The target was the small ribosomal subunit protein eS24 from Methanothermobacter thermautotrophicus.

Target sequence: MEINIIEEKENPLLNRKEIRFECLYEGESTPKVLEVKNKLVAMLDADKDLLVVDKIDQGFGEPRATGYAKIYESAEKLTEIEPEHVIKKNTEASEEEEEE

Starting minibinder: GMSPEEMRRTAIGLYRAGDYERTAIVIANFAMNARRPHAMLVLIETLEYLKADMKRKGIKNQEEEETLDDFYAFYRIAKKKRERLKREEAAAQ

The predicted pose of the binder on its target:
Amino acid sequence: MEINIIEEKENPLLNRKEIRFECLYEGESTPKVLEVKNKLVAMLDADKDLLVVDKIDQGFGEPRATGYAKIYESAEKLTEIEPEHVIKKNTEASEEEEEE
Amino acid sequence: GMSPEEMRRTAIGLYRAGDYERTAIVIANFAMNARRPHAMLVLIETLEYLKADMKRKGIKNQEEEETLDDFYAFYRIAKKKRERLKREEAAAQ
Repeated sequence: MEINIIEEKENPLLNRKEIRFECLYEGESTPKVLEVKNKLVAMLDADKDLLVVDKIDQGFGEPRATGYAKIYESAEKLTEIEPEHVIKKNTEASEEEEEE
Repeated sequence: GMSPEEMRRTAIGLYRAGDYERTAIVIANFAMNARRPHAMLVLIETLEYLKADMKRKGIKNQEEEETLDDFYAFYRIAKKKRERLKREEAAAQ
């Protein structure tokens, strides 16, 4: 799976960086949230506890998806803003039950 | 500072004018500076309107998608801040 960053934008009002990306996965299964998260953490040298993948939108029949991720300034800010279901999708404990 | 009613009127007016950037700035500044649970309640109610109106009209582009996400974020911030302020008021009394 190859990830390309489309856009990075600072949101100072919410103390986070907002990232739009695409996944190219020709010949592979559709990307999972935790797969994408781990790759983004490595690519961006980010703190895994501060990065959340919000959603991954798959194209019609194409091995290409687009997605949205956020990197917070602190864990406190992340837990203040993100809904529980997004946080759960971004933890290793929920990987087995993830369905898109 | 801006009163809760002034904030509501200003935020809704900017939103209806399509100035989503300034709408978010007004909301963020109010969320940061207000110190009363009632102020947060007015902010919560304002955000409920903005979220509902934007969803009803449909999201047409990336800017609107990002704006709705910001409104949800501030909504969650306001709800948690209101609960903190209520506890702080009770503890101070």

All structures and binding effects were predicted by computer, and none was measured.

## Candidate 1: Ala24 and Lys51

A24N/K51I was predicted to be neutral, so the starting sequence remained the working design. Binder position 24, in helix 2, only grazed target Leu13 as either alanine or asparagine. Position 51, in helix 3, made no lasting target contact before or after its swap.

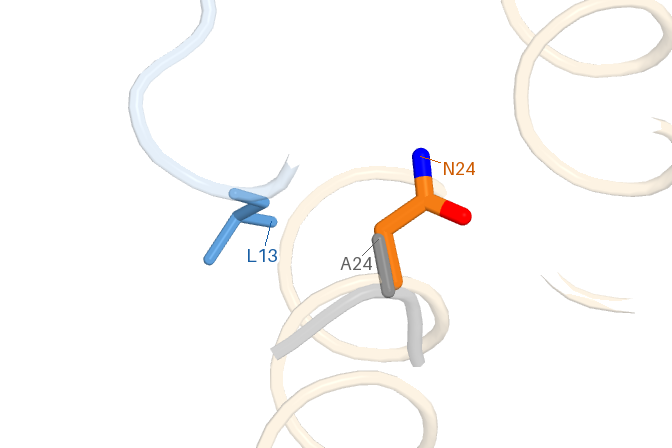
A24N beside target Leu13, with the old side chain in gray, the new one in orange and the target in blue. Each close-up shows one of several predicted models, with close polar atoms joined by dashes; the text counts only contacts that most of the models share.

## Candidate 2: Arg9 and Glu66

With R9A/E66W, predicted affinity decreased sharply. Binder Arg9, in helix 1, had no regular target partner, but Glu66, in helix 4, had formed salt bridges with target Lys9 and Arg20. Tryptophan cannot form these, which may have contributed. The new complex was too uncertain for its contacts to be interpreted.

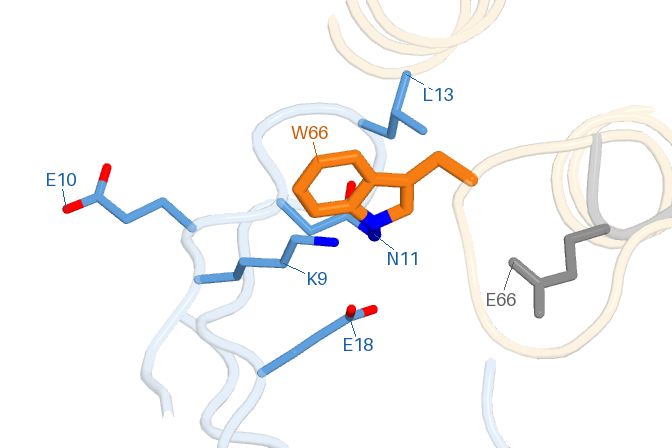
E66W with target Lys9, Asn11 and Glu18, the old binder superimposed on the new pose.

## Candidate 3: Gln62 and Ala73

Q62Y/A73G was predicted to be deleterious. In binder helix 4, Tyr62 still lay against target Arg20 but traded glutamine's hydrogen bond to target Glu7 for one to Thr66. Binder Ala73 had rested on target Leu14, which glycine hardly reached. Glycine also tends to destabilize helices, though either swap could have caused the decline.

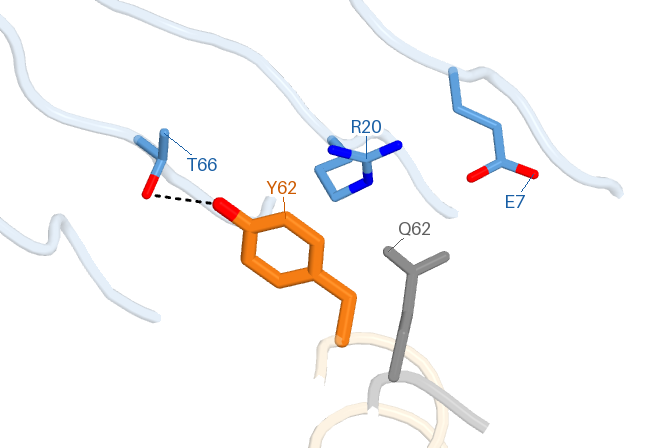
Q62Y with target Glu7, Arg20 and Thr66.

## Candidate 4: Glu64, Glu66 and Asp70

E64P/E66W/D70Q left predicted affinity essentially unchanged and was not kept. Binder Trp66 exchanged glutamate's salt bridges for packing against target Glu18, Tyr68 and Lys70. Binder Gln70 preserved aspartate's contacts with target Asn11 and Leu14, while losing both a salt bridge to Arg16 and a like-charge encounter with Glu18. Binder position 64 had no stable target contact, but proline there may have strained helix 4 and offset a gain.

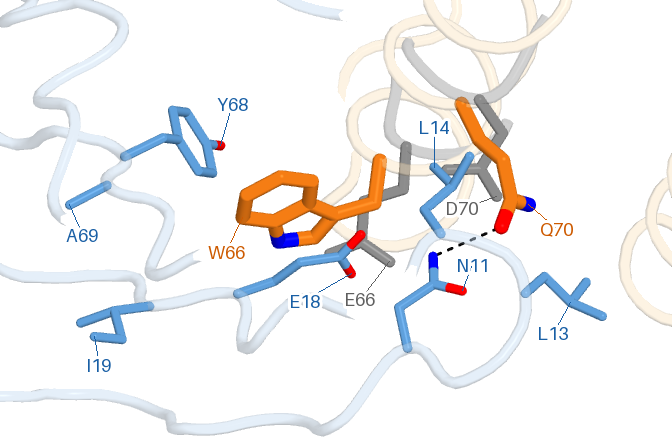
E66W/D70Q with target Asn11, Leu14, Glu18 and Tyr68.

## Candidate 5: Glu66

On its own, E66W was predicted to be strongly deleterious. The glutamate that had paired with target Lys9 and Arg20 was gone, and the binder could not be placed reliably. The tolerance for tryptophan in candidate 4 therefore seemed to depend on an accompanying swap.

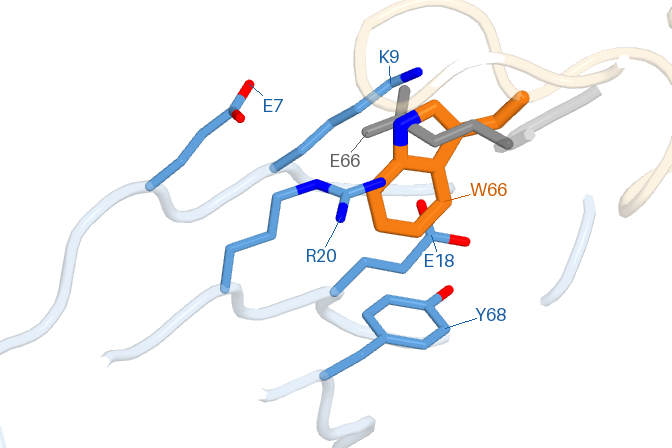
E66W with target Glu7, Lys9, Glu18, Arg20 and Tyr68.

## Candidate 6: Phe74

F74M caused a large decrease in predicted affinity. Binder Phe74, in helix 4, had lain against target Leu13 and Leu14, a hydrophobic patch on a loop. Methionine gave no trustworthy arrangement of the complex. Because it is also hydrophobic, the result suggested that this patch needed the breadth and rigidity of the ring.

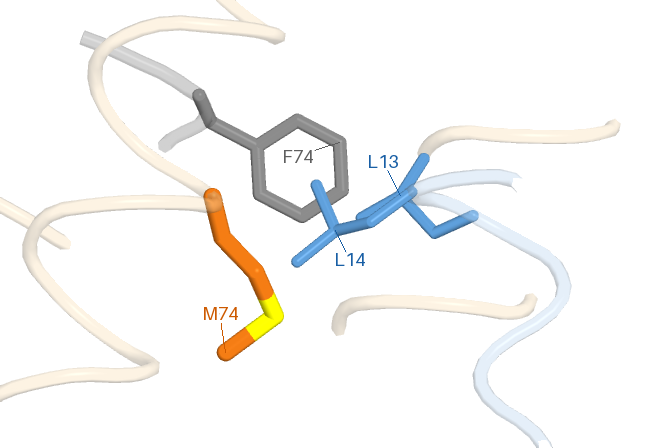
F74M with target Leu13 and Leu14.

## Candidate 7: Asp70 and Ile77

For D70Q/I77K, the prediction was strongly deleterious, and the binding mode was unresolved. Binder Ile77, in helix 4, had nestled against target Glu80 and Ile81. Lysine might seem a good partner for that glutamate, but it lacks isoleucine's compact nonpolar surface. Since candidate 4 had tolerated D70Q, I77K was the likelier cause, although it was not tested alone.

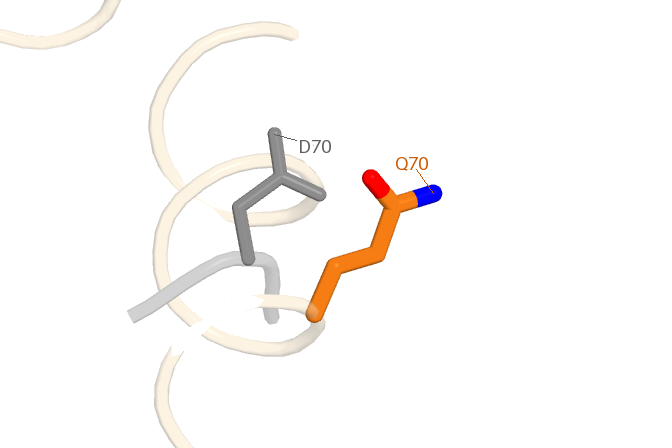
D70Q with the old binder superimposed on the new pose and no target residue near enough to draw.

## Candidate 8: Glu66 and Ile77

Predicted affinity for E66Q/I77M decreased steeply. The first swap removed the charge facing target Lys9 and Arg20, and the second replaced a branched side chain with a flexible one where the binder had met target Glu80 and Ile81. Without a dependable model or single swaps, the two effects could not be separated.

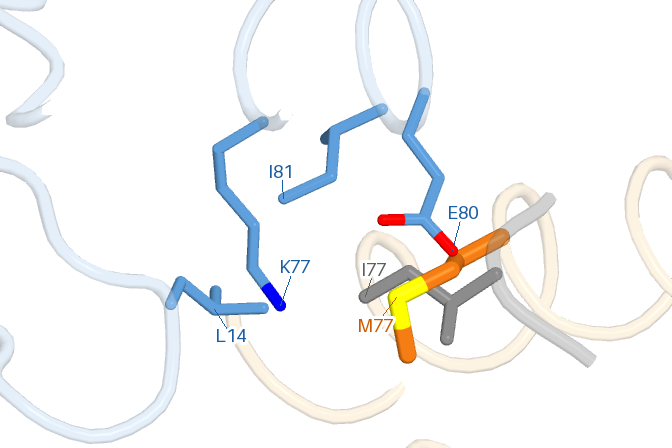
I77M with target Leu14, Lys77, Glu80 and Ile81.

## Candidate 9: Gln62, Glu66 and Arg84

Q62N/E66W/R84N was predicted to be highly deleterious, and no credible complex emerged. Asparagine shortened binder residue 62, which had reached target Glu7 and Arg20, while binder Arg84 had not consistently touched the target. E66W alone had been very costly in this background, so the result said little about the other swaps.

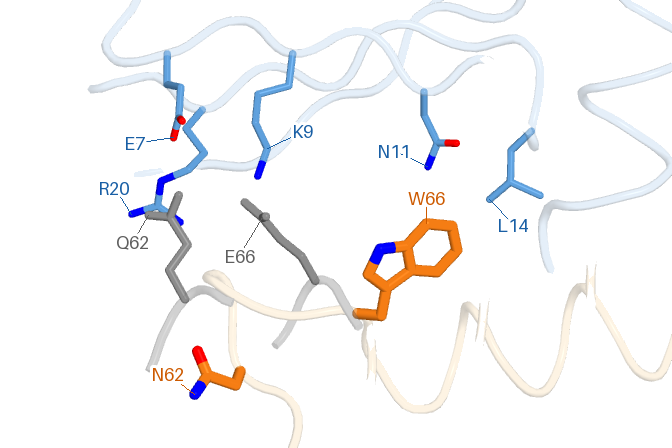
Q62N/E66W with target Glu7, Lys9 and Arg20.

## Candidate 10: Ala31 and Asp70

A31I/D70Q slightly increased predicted affinity and became the working design. Binder position 31, in helix 2, had no persistent target contact with either side chain. Binder Gln70 kept the hydrogen bond to target Asn11 and the packing on Leu14. Relief from repulsion by target Glu18 may have outweighed the lost salt bridge to Arg16, but an indirect contribution from A31I remained possible.

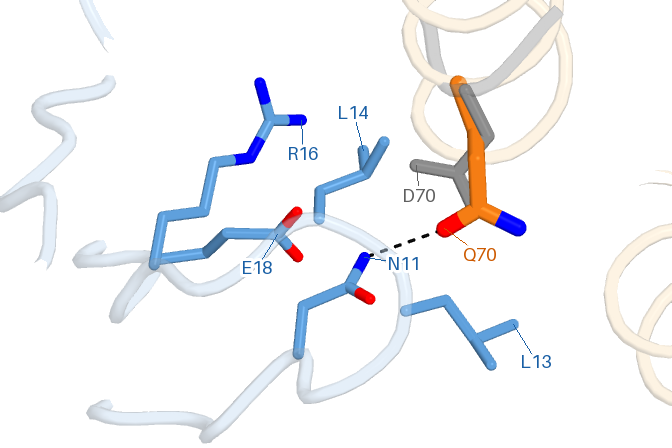
D70Q with target Asn11, Leu14, Arg16 and Glu18.

## Candidate 11: Arg8, Arg9 and Glu66

R8K/R9A/E66W was predicted to be beneficial, and all three swaps were carried forward. Neither helix 1 position engaged the target steadily. Binder Glu66 had paired with target Lys9 but also sat near the like-charged Glu7. Trp66 instead spread over Glu18, Tyr68 and Lys70 on the target's strands, where an aromatic ring and the carbon stems of charged side chains offered a packing surface. Binder Glu65 also gained packing against Tyr68.

Tryptophan had been deleterious in every candidate retaining binder Asp70, and neutral or beneficial in those with Gln70. One inference was that it could settle beside target Glu18 only once the binder's nearby negative charge was gone, though other swaps clouded each comparison.

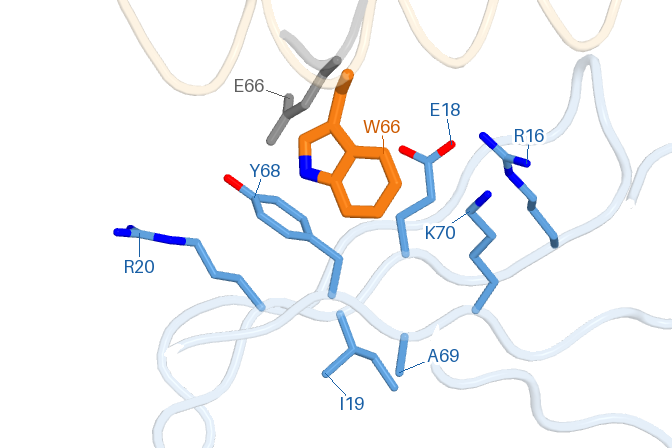
E66W with target Glu18, Arg20, Tyr68 and Lys70.

## Candidate 12: Trp66 and Gln70

W66E/Q70T greatly decreased predicted affinity. Binder Glu66 recovered its salt bridge to target Lys9 and its unfavorable proximity to Glu7, at the expense of the tryptophan's packing. Binder Asp69 also lost its salt bridge to target Lys70. Threonine touched target Leu14 as glutamine had, so the contacts pointed mainly toward W66E without clearing Q70T.

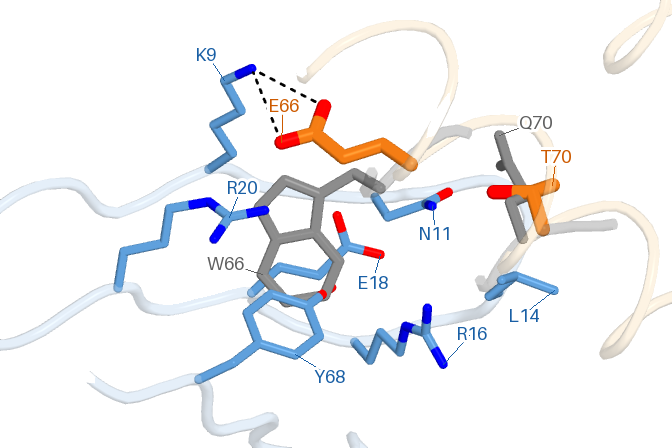
W66E/Q70T with target Lys9, Leu14, Glu18 and Tyr68.

## Candidate 13: Glu65

E65M was predicted to be slightly beneficial and entered the working design. Binder Glu65, in helix 4, had formed a salt bridge with target Lys55 and both hydrogen-bonded to and leaned on Tyr68. Methionine retained only the packing. A nonpolar side chain may have suited the ring a little better, since exposed polar bonds often barely repay the cost of displacing water.

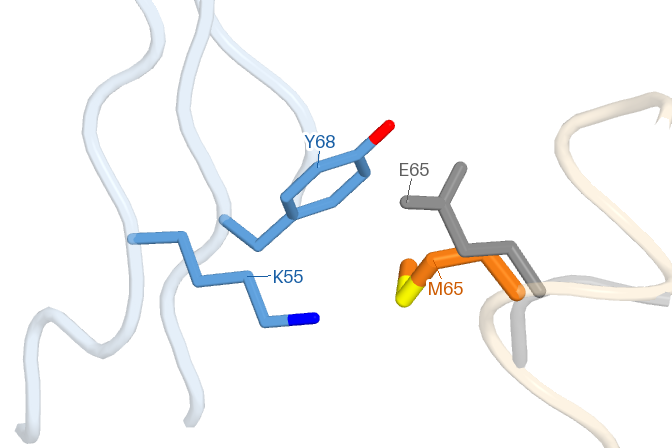
E65M with target Lys55 and Tyr68.

## Candidate 14: Trp66

With W66Y, predicted affinity decreased sharply, and the swap was discarded. Tyrosine lay against target Arg20 and Tyr68, giving up tryptophan's contacts with Glu18 and Lys70. Despite some new contacts elsewhere, binder Met65 lost its packing on target Tyr68, as did binder Gln70 on target Leu14. The smaller ring apparently could not fill the same site.

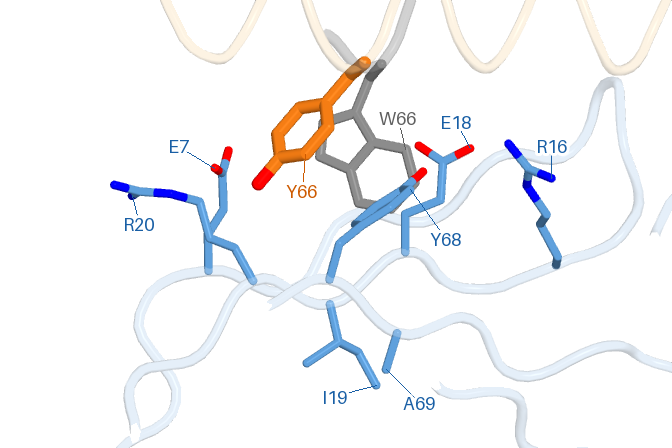
W66Y with target Glu18, Arg20 and Tyr68.

## The final design and the target's preferences

Candidate 13 was the best overall. It carried R8K/R9A/A31I/E65M/E66W/D70Q, with a confidently modelled interface and predicted affinity far above that of the start.

Final sequence: GMSPEEMKATAIGLYRAGDYERTAIVIANFIMNARRPHAMLVLIETLEYLKADMKRKGIKNQEEMWTLDQFYAFYRIAKKKRERLKREEAAAQ

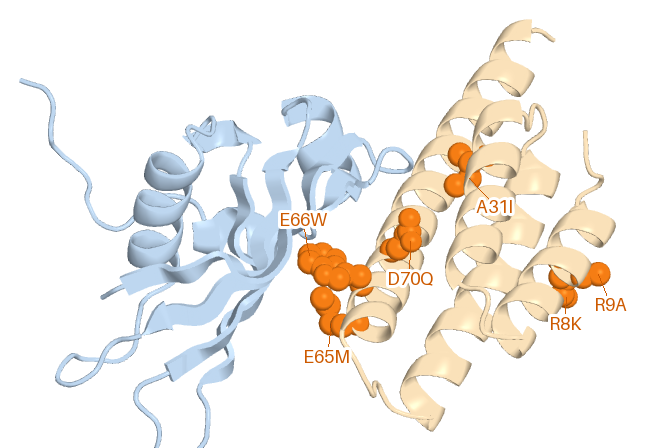
The final complex, with the target in pale blue, the binder in pale orange and the changed side chains as orange spheres.

The predictions favored an interface carried by binder helix 4. Against the target's strands, they preferred tryptophan at binder position 66, accompanied by neutral glutamine at 70, and slightly preferred methionine at 65. Binder Gln62 supplied hydrogen bonds to target Arg20 and Tyr68, while binder Asp69, never varied, paired with target Arg16 and Lys70.

The target's Leu13 and Leu14 patch was met by nonpolar binder residues: aromatic Phe74, with small Ala28 and Ala73. Farther along, binder Ile77 packed against target Glu80 and Ile81, and binder Arg76 and Lys80 hydrogen-bonded to the nearby target backbone.

The predictions argued against methionine at binder position 74, tyrosine in place of Trp66, and Trp66 alongside Asp70. Less certainly, because the swaps came in combinations, they also disfavored glycine at 73 and the replacements tried for Gln62 and Ile77.